Client: The target is a bacterial riboflavin kinase, the enzyme that phosphorylates riboflavin. Where does the nanobody sit on it?

Target sequence: MGKRAGRNPDKKQFGKGLKMTGTVVSGLGVSASFLAIPWVNEQINQKLNFSPYYGTLNIDVHDPNIQKALKKQKSERIVPAEKDFCDALLFGGVIAGRYRCGIILPLVSGYPESILEVVAPVHLKHALGIKDGDGVEVEVQVHV

Starting nanobody: EVQLVESGGGLVQAGGSLRLSCVASGIITDKNAMAWYRQPPGNERDWVATIYKTNLVYADSVKGRFTVSRDNAKNTLYLQMNSLEPEDTATYYCWDLKRNIWGQGTLVTVSS

Predicted structure:
Amino acid sequence: MGKRAGRNPDKKQFGKGLKMTGTVVSGLGVSASFLAIPWVNEQINQKLNFSPYYGTLNIDVHDPNIQKALKKQKSERIVPAEKDFCDALLFGGVIAGRYRCGIILPLVSGYPESILEVVAPVHLKHALGIKDGDGVEVEVQVHV
Amino acid sequence: EVQLVESGGGLVQAGGSLRLSCVASGIITDKNAMAWYRQPPGNERDWVATIYKTNLVYADSVKGRFTVSRDNAKNTLYLQMNSLEPEDTATYYCWDLKRNIWGQGTLVTVSS
Repeated sequence: MGKRAGRNPDKKQFGKGLKMTGTVVSGLGVSASFLAIPWVNEQINQKLNFSPYYGTLNIDVHDPNIQKALKKQKSERIVPAEKDFCDALLFGGVIAGRYRCGIILPLVSGYPESILEVVAPVHLKHALGIKDGDGVEVEVQVHV
Repeated sequence: EVQLVESGGGLVQAGGSLRLSCVASGIITDKNAMAWYRQPPGNERDWVATIYKTNLVYADSVKGRFTVSRDNAKNTLYLQMNSLEPEDTATYYCWDLKRNIWGQGTLVTVSS
């Protein structure tokens, strides 16, 4: 996994980032439908200041403890307007050092433990020229 | 328990039209976000369209050619497919997002 290159404890910047590298994988194939729902995409827009492309990039970071670690961090939240949908945690981030993104963590039983689900204002596979199996760096913004 | 059954698939010539139906065995309302997906032979499942209340959203590949609608009195979701192309050949599935229930699919074959 990457070094702390580029991180400086003395740097006066907004927020802190957790950098990790993962492998692009296929997701559940249904993210576009959820993102198309107004109470999903509007909350992403309100909290992260971008309108999401209706699709996610899924990244296996090969760390079964990553989601537990993120749940301990301060985050935004997507709250359903309809019953029987679960909440999701929402973090800001940067993918491939290039694109603003959000990281969505659904609070659902059985969600794959080492997966980060990335949403952005662009179609990330196309914008980055990447495919399943490729490595990619993601920085998740966590605030202390 | 609610089941979804798709129908209306078949063989159609390029440029033709088909109307797919998805009948739910239980009540659907505007609060049920519903979607159409399709799976081309030998390929992954692709999103086609989502309907939630009056919000209708389409994949770029079908925008302007396909229209999703529903009739809540009949517990039925529709997909009107116009200007069909061979690339539209797939098994089409409807999905109830809230209940996480899929139909068994209806095959559409578009011949050149």

Consultant: It covers a largely helical stretch of the target from Val30 to Trp39, along with Tyr54 and the loop from Glu82 to Phe85. Numbering is sequential along each chain, not by an antibody scheme. All structures and outcomes here are predicted, with no binding measured.

Client: What does Thr50Glu do in CDR2?

Consultant: It comes out far behind the starting design in the prediction. Thr50 hydrogen-bonds to the target's Ser33 and rests against its Ala36. The variant cannot be placed reliably, perhaps because a longer, charged side chain does not fit against the helix.

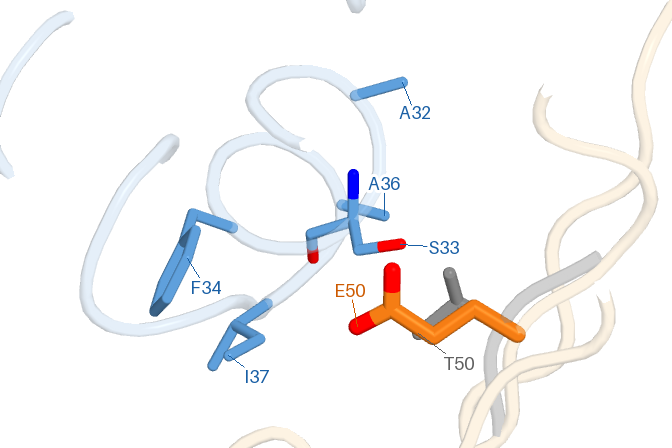
Thr50Glu overlaid on the earlier pose, with the old side chain gray, the new one orange, and target residues including Ser33 and Ala36 blue. These views use one predicted model apiece and draw its polar contacts as dashes; the text follows the consensus of the predictions, so the two can differ.

Client: And Leu97Lys, in CDR3?

Consultant: It ranks far worse. Leucine lies against the target's Ser33, Phe34 and Ile37, whereas lysine yields no dependable complex. Burying a charge in that mostly nonpolar patch is probably costly.

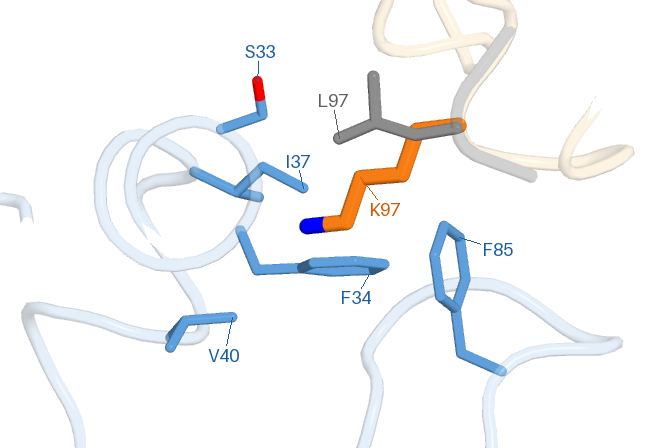
Leu97Lys overlaid on the earlier pose, near target Ser33, Phe34 and Ile37.

Client: What about Tyr52Val in CDR2?

Consultant: By the model, it is much less likely to bind. Tyr52 contacts the target's Ile37, Pro38, Trp39 and Glu82, hydrogen-bonding to Trp39 and Glu82. Valine presumably cannot span that surface, and the nanobody's placement becomes uncertain.

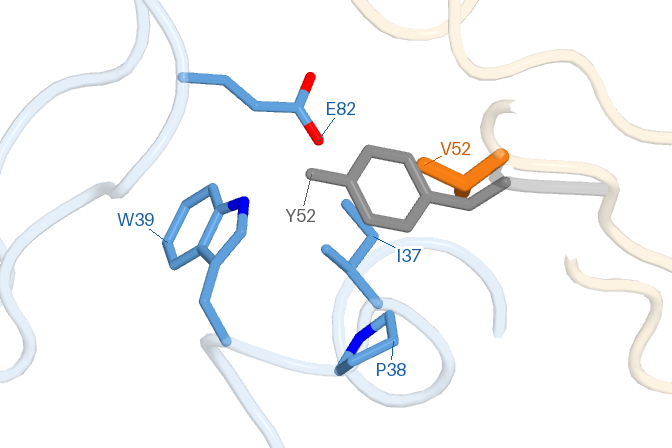
Tyr52Val with target Ile37, Pro38, Trp39 and Glu82.

Client: Val57Pro, further along CDR2?

Consultant: That is a poorer predicted binder. Valine touches the target's Ala36 and Tyr54, while proline keeps only Ala36. Contacts also shift elsewhere, suggesting that proline's constrained backbone alters the fit.

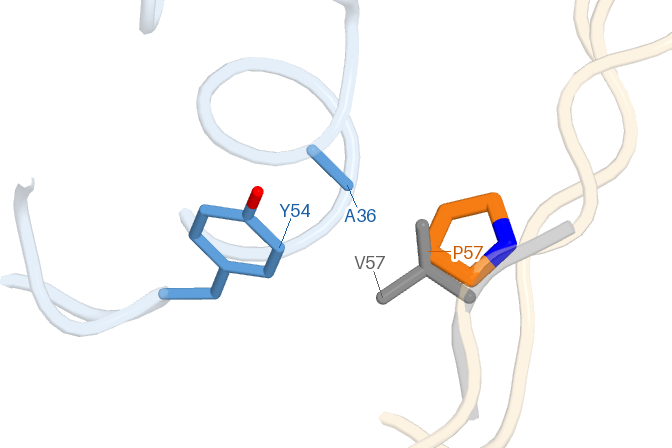
Val57Pro with target Ala36 and Tyr54.

Client: How does nearby Asn55Ser fare?

Consultant: It comes out ahead in the prediction and becomes the baseline, the design that further replacements build on. Both residues touch the target's Pro38, and the binder's Thr50 and Tyr52 lose hydrogen bonds to target Ser33 and Trp39, respectively. The contacts don't explain the gain.

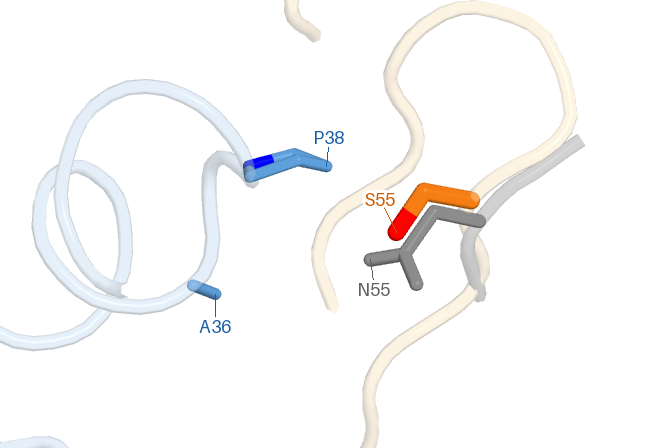
Asn55Ser with target Ala36 and Pro38.

Client: What happens with Trp95Val in CDR3?

Consultant: It ranks about level, so the baseline keeps Trp95. Tryptophan covers the target's Val30, Ser33 and Phe34, while valine only grazes Val30. The binder's Leu97 now reaches that valine on the target, which may compensate.

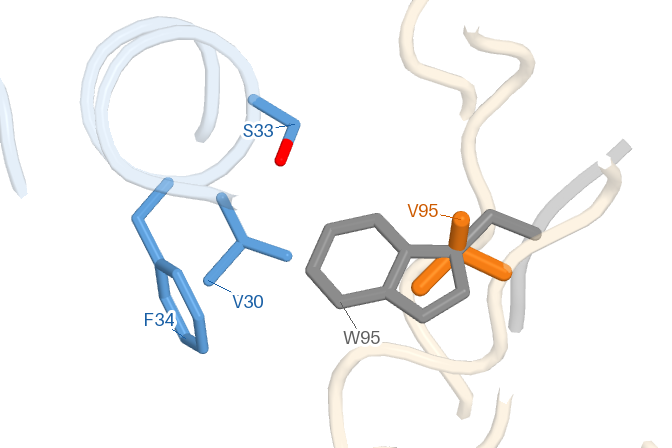
Trp95Val with target Val30, Ser33 and Phe34.

Client: And Tyr52His + Ser55Asp?

Consultant: The pair ranks far worse. His52 keeps the target's Ile37 and the hydrogen bond to its Glu82, but loses Pro38 and Trp39. Asp55 hardly reaches target Pro38. Reduced packing may be responsible, though neither replacement can be blamed alone.

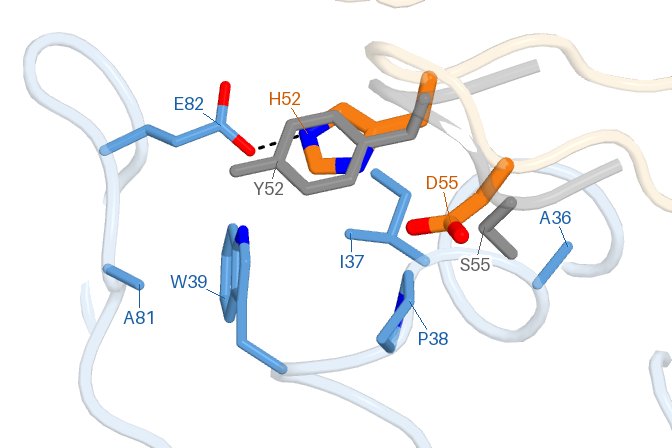
Tyr52His + Ser55Asp with target Ile37, Pro38, Trp39 and Glu82.

Client: What about Ala35Arg + Ser55Thr?

Consultant: This variant is a much poorer predicted binder. In the baseline, Ala35 of CDR1 just brushes the target's Ser33, and Ser55 meets its Pro38. No convincing arrangement emerges afterwards. Arginine may crowd the interface, but its effect isn't isolated.

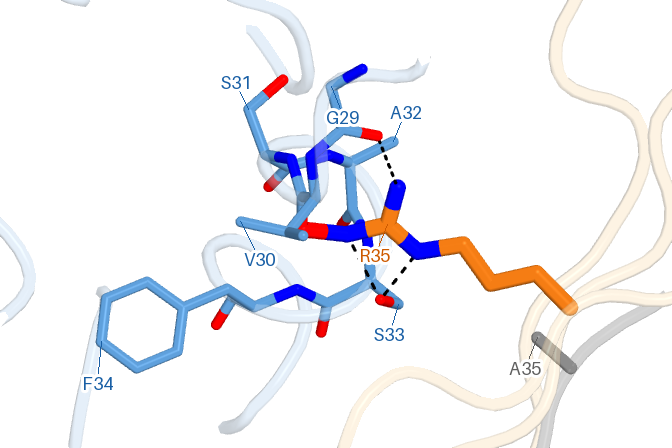
Ala35Arg with the target stretch from Gly29 to Phe34.

Client: Ala33Ile + Ala35Leu, both in CDR1?

Consultant: Together they fall far behind in the prediction. Ala33 sits against the target's Ile37 and Ala35 near its Ser33. Enlarging both leaves no trustworthy pose, possibly for lack of room beside the helix.

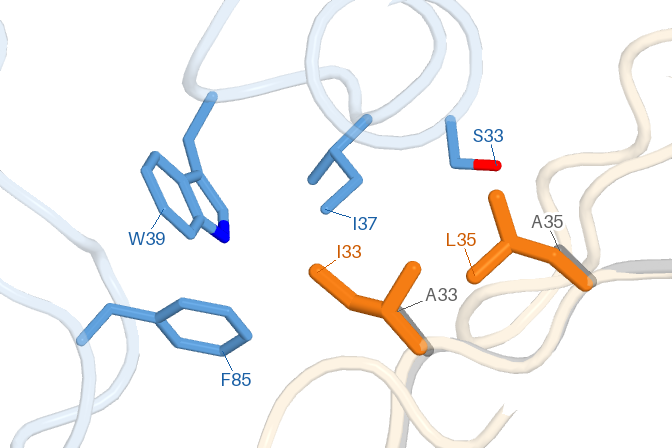
Ala33Ile + Ala35Leu overlaid on the earlier pose, near target Ser33 and Ile37.

Client: How does Tyr52Ala do?

Consultant: It ranks far worse. Alanine retains only a faint touch on the target's Glu82, giving up the hydrogen bond and the ring's packing. New contacts elsewhere with target Phe85 and Glu82 apparently cannot make up for that.

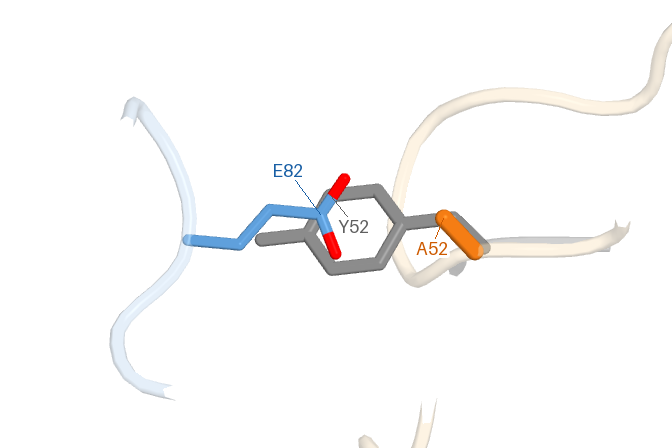
Tyr52Ala near target Glu82, with the old binder overlaid on the new pose.

Client: And Tyr52Phe?

Consultant: It is much less likely to bind, by the model. Phenylalanine preserves the packing against target Ile37, Pro38, Trp39 and Glu82, but lacks the hydroxyl that bonds to Glu82. That points to an important hydrogen bond, although the binder's Lys31 also loses contact with the same glutamate.

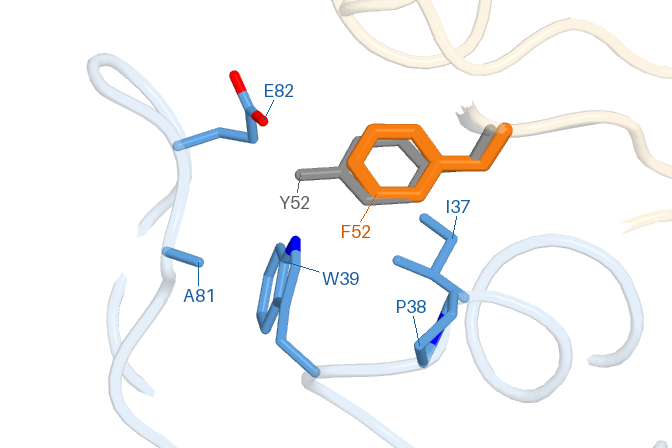
Tyr52Phe with target Ile37, Pro38, Trp39 and Glu82.

Client: What does Val57Asp do?

Consultant: The prediction puts it far behind. Aspartate still touches the target's Ala36 and Tyr54, so lost contacts don't account for it. A carboxylate probably pays heavily for shedding water against those largely nonpolar side chains.

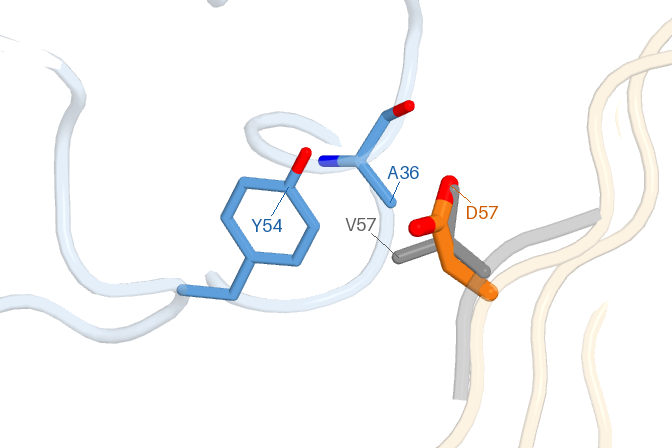
Val57Asp with target Ala36 and Tyr54.

Client: Tyr52Glu?

Consultant: That makes a much poorer predicted binder, with no reliable placement. It removes the ring lying on the target's Ile37, Pro38 and Trp39, and would put a negative charge near its Glu82, likely trading a hydrogen bond for repulsion.

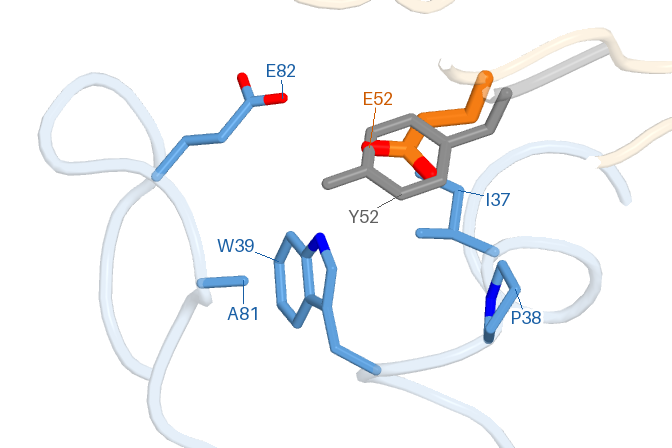
Tyr52Glu with target Ile37, Pro38, Trp39 and Glu82.

Client: How about Ser55Phe?

Consultant: It ranks far worse. Phenylalanine meets the target's Pro38 just as serine does, so the contacts offer no explanation. Since serine also outranks asparagine, small size may matter here.

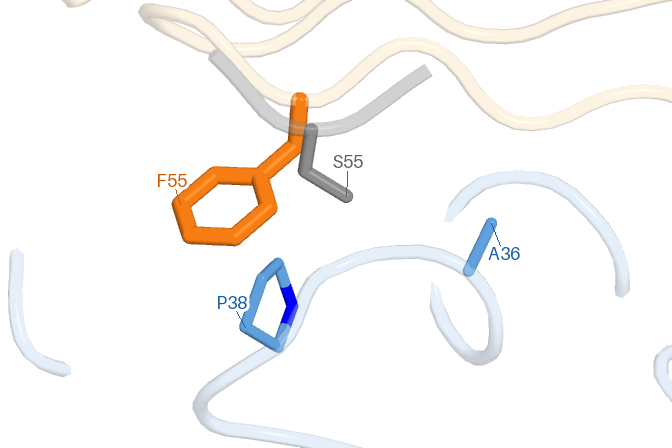
Ser55Phe with target Ala36 and Pro38.

Client: And Tyr52Leu?

Consultant: By the model, binding is much less likely, and the pose is unresolved. Leucine is hydrophobic, but offers neither a flat ring for the target's Pro38 and Trp39 nor a hydroxyl for its Glu82. This position seems to need both.

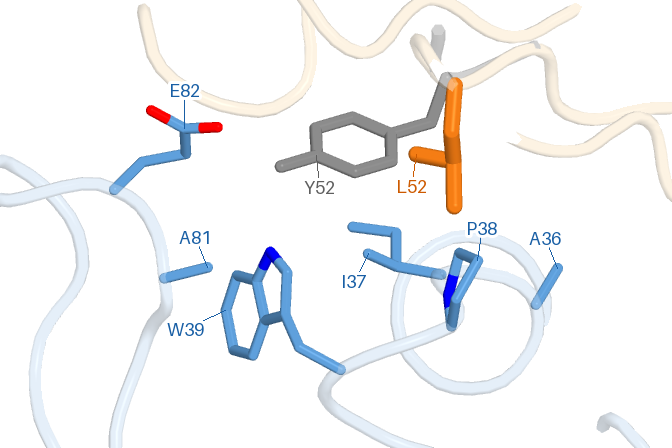
Tyr52Leu overlaid on the earlier pose, near target Ile37, Pro38, Trp39 and Glu82.

Client: What happens with Lys31His in CDR1?

Consultant: It ranks better and joins Ser55 in the baseline. Lysine merely leans on the target's Glu82, whereas histidine also hydrogen-bonds to it. That bond plausibly outweighs the loss of a salt bridge between binder Lys98 and target Asp84.

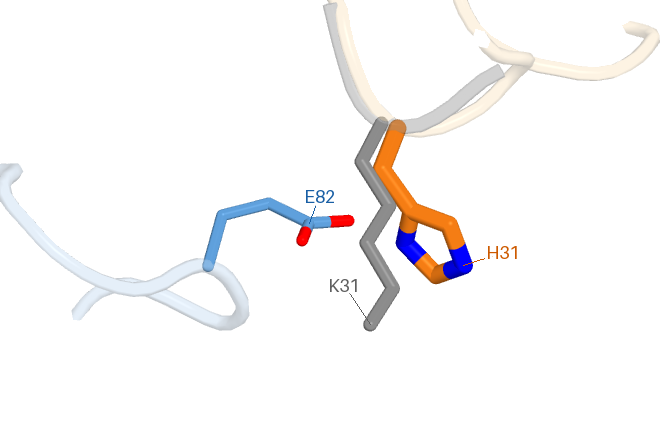
Lys31His with target Glu82.

Client: And Asp30Glu + Ala33Val, in the same loop?

Consultant: The pair comes out ahead in the prediction and is kept. Binder position 30 has no lasting target contact either way, and Val33 rests on target Ile37 as alanine does. Meanwhile, the binder's Leu97 exchanges target Ile37 for Phe85. Valine may fill the space better, but the credit cannot be divided.

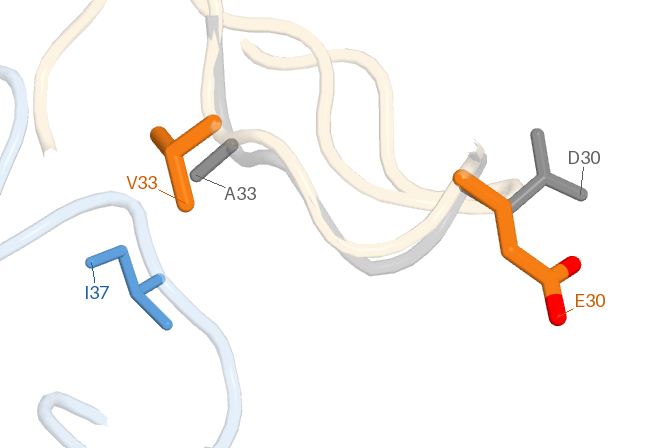
Asp30Glu + Ala33Val with target Ile37.

Client: Which design is best overall?

Consultant: The one carrying Asp30Glu + Lys31His + Ala33Val + Asn55Ser. It ranks far better than the start, and its interface is predicted with confidence.

Final sequence: EVQLVESGGGLVQAGGSLRLSCVASGIITEHNVMAWYRQPPGNERDWVATIYKTSLVYADSVKGRFTVSRDNAKNTLYLQMNSLEPEDTATYYCWDLKRNIWGQGTLVTVSS

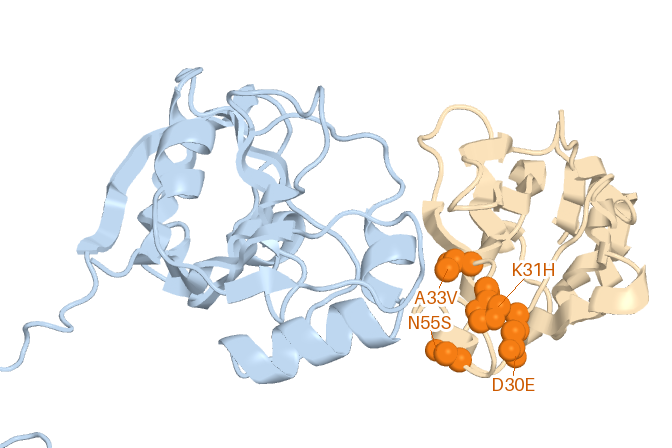
The whole final complex, with the target pale blue, the binder pale orange and side chains that differ from the start as orange spheres.

Client: So what does this target want from a binder?

Consultant: The predictions most clearly favor tyrosine at binder position 52, with its ring against the target's Ile37, Pro38 and Trp39 and its hydroxyl on Glu82. That glutamate also takes a hydrogen bond from the binder's His31 and, in the final design, a salt bridge from Lys53.

Along the target's helical stretch, they favor uncharged binder side chains of modest size: Thr50 at Ser33, Ser55 at Pro38, Val57 at Ala36 and Leu97 at Phe34. Binder Val33 is favored too, at least alongside Glu30. The framework's Tyr37, Trp47 and Trp102 cover the target around Val30 and Ala32, though no variant tests them, and binder position 95 tolerates valine as well as tryptophan.

The predictions argue against replacing the binder's Tyr52, and against glutamate at 50, aspartate or proline at 57, lysine at 97 and a bulky ring at 55. Large side chains at 35 also look risky, although that evidence comes only from paired replacements.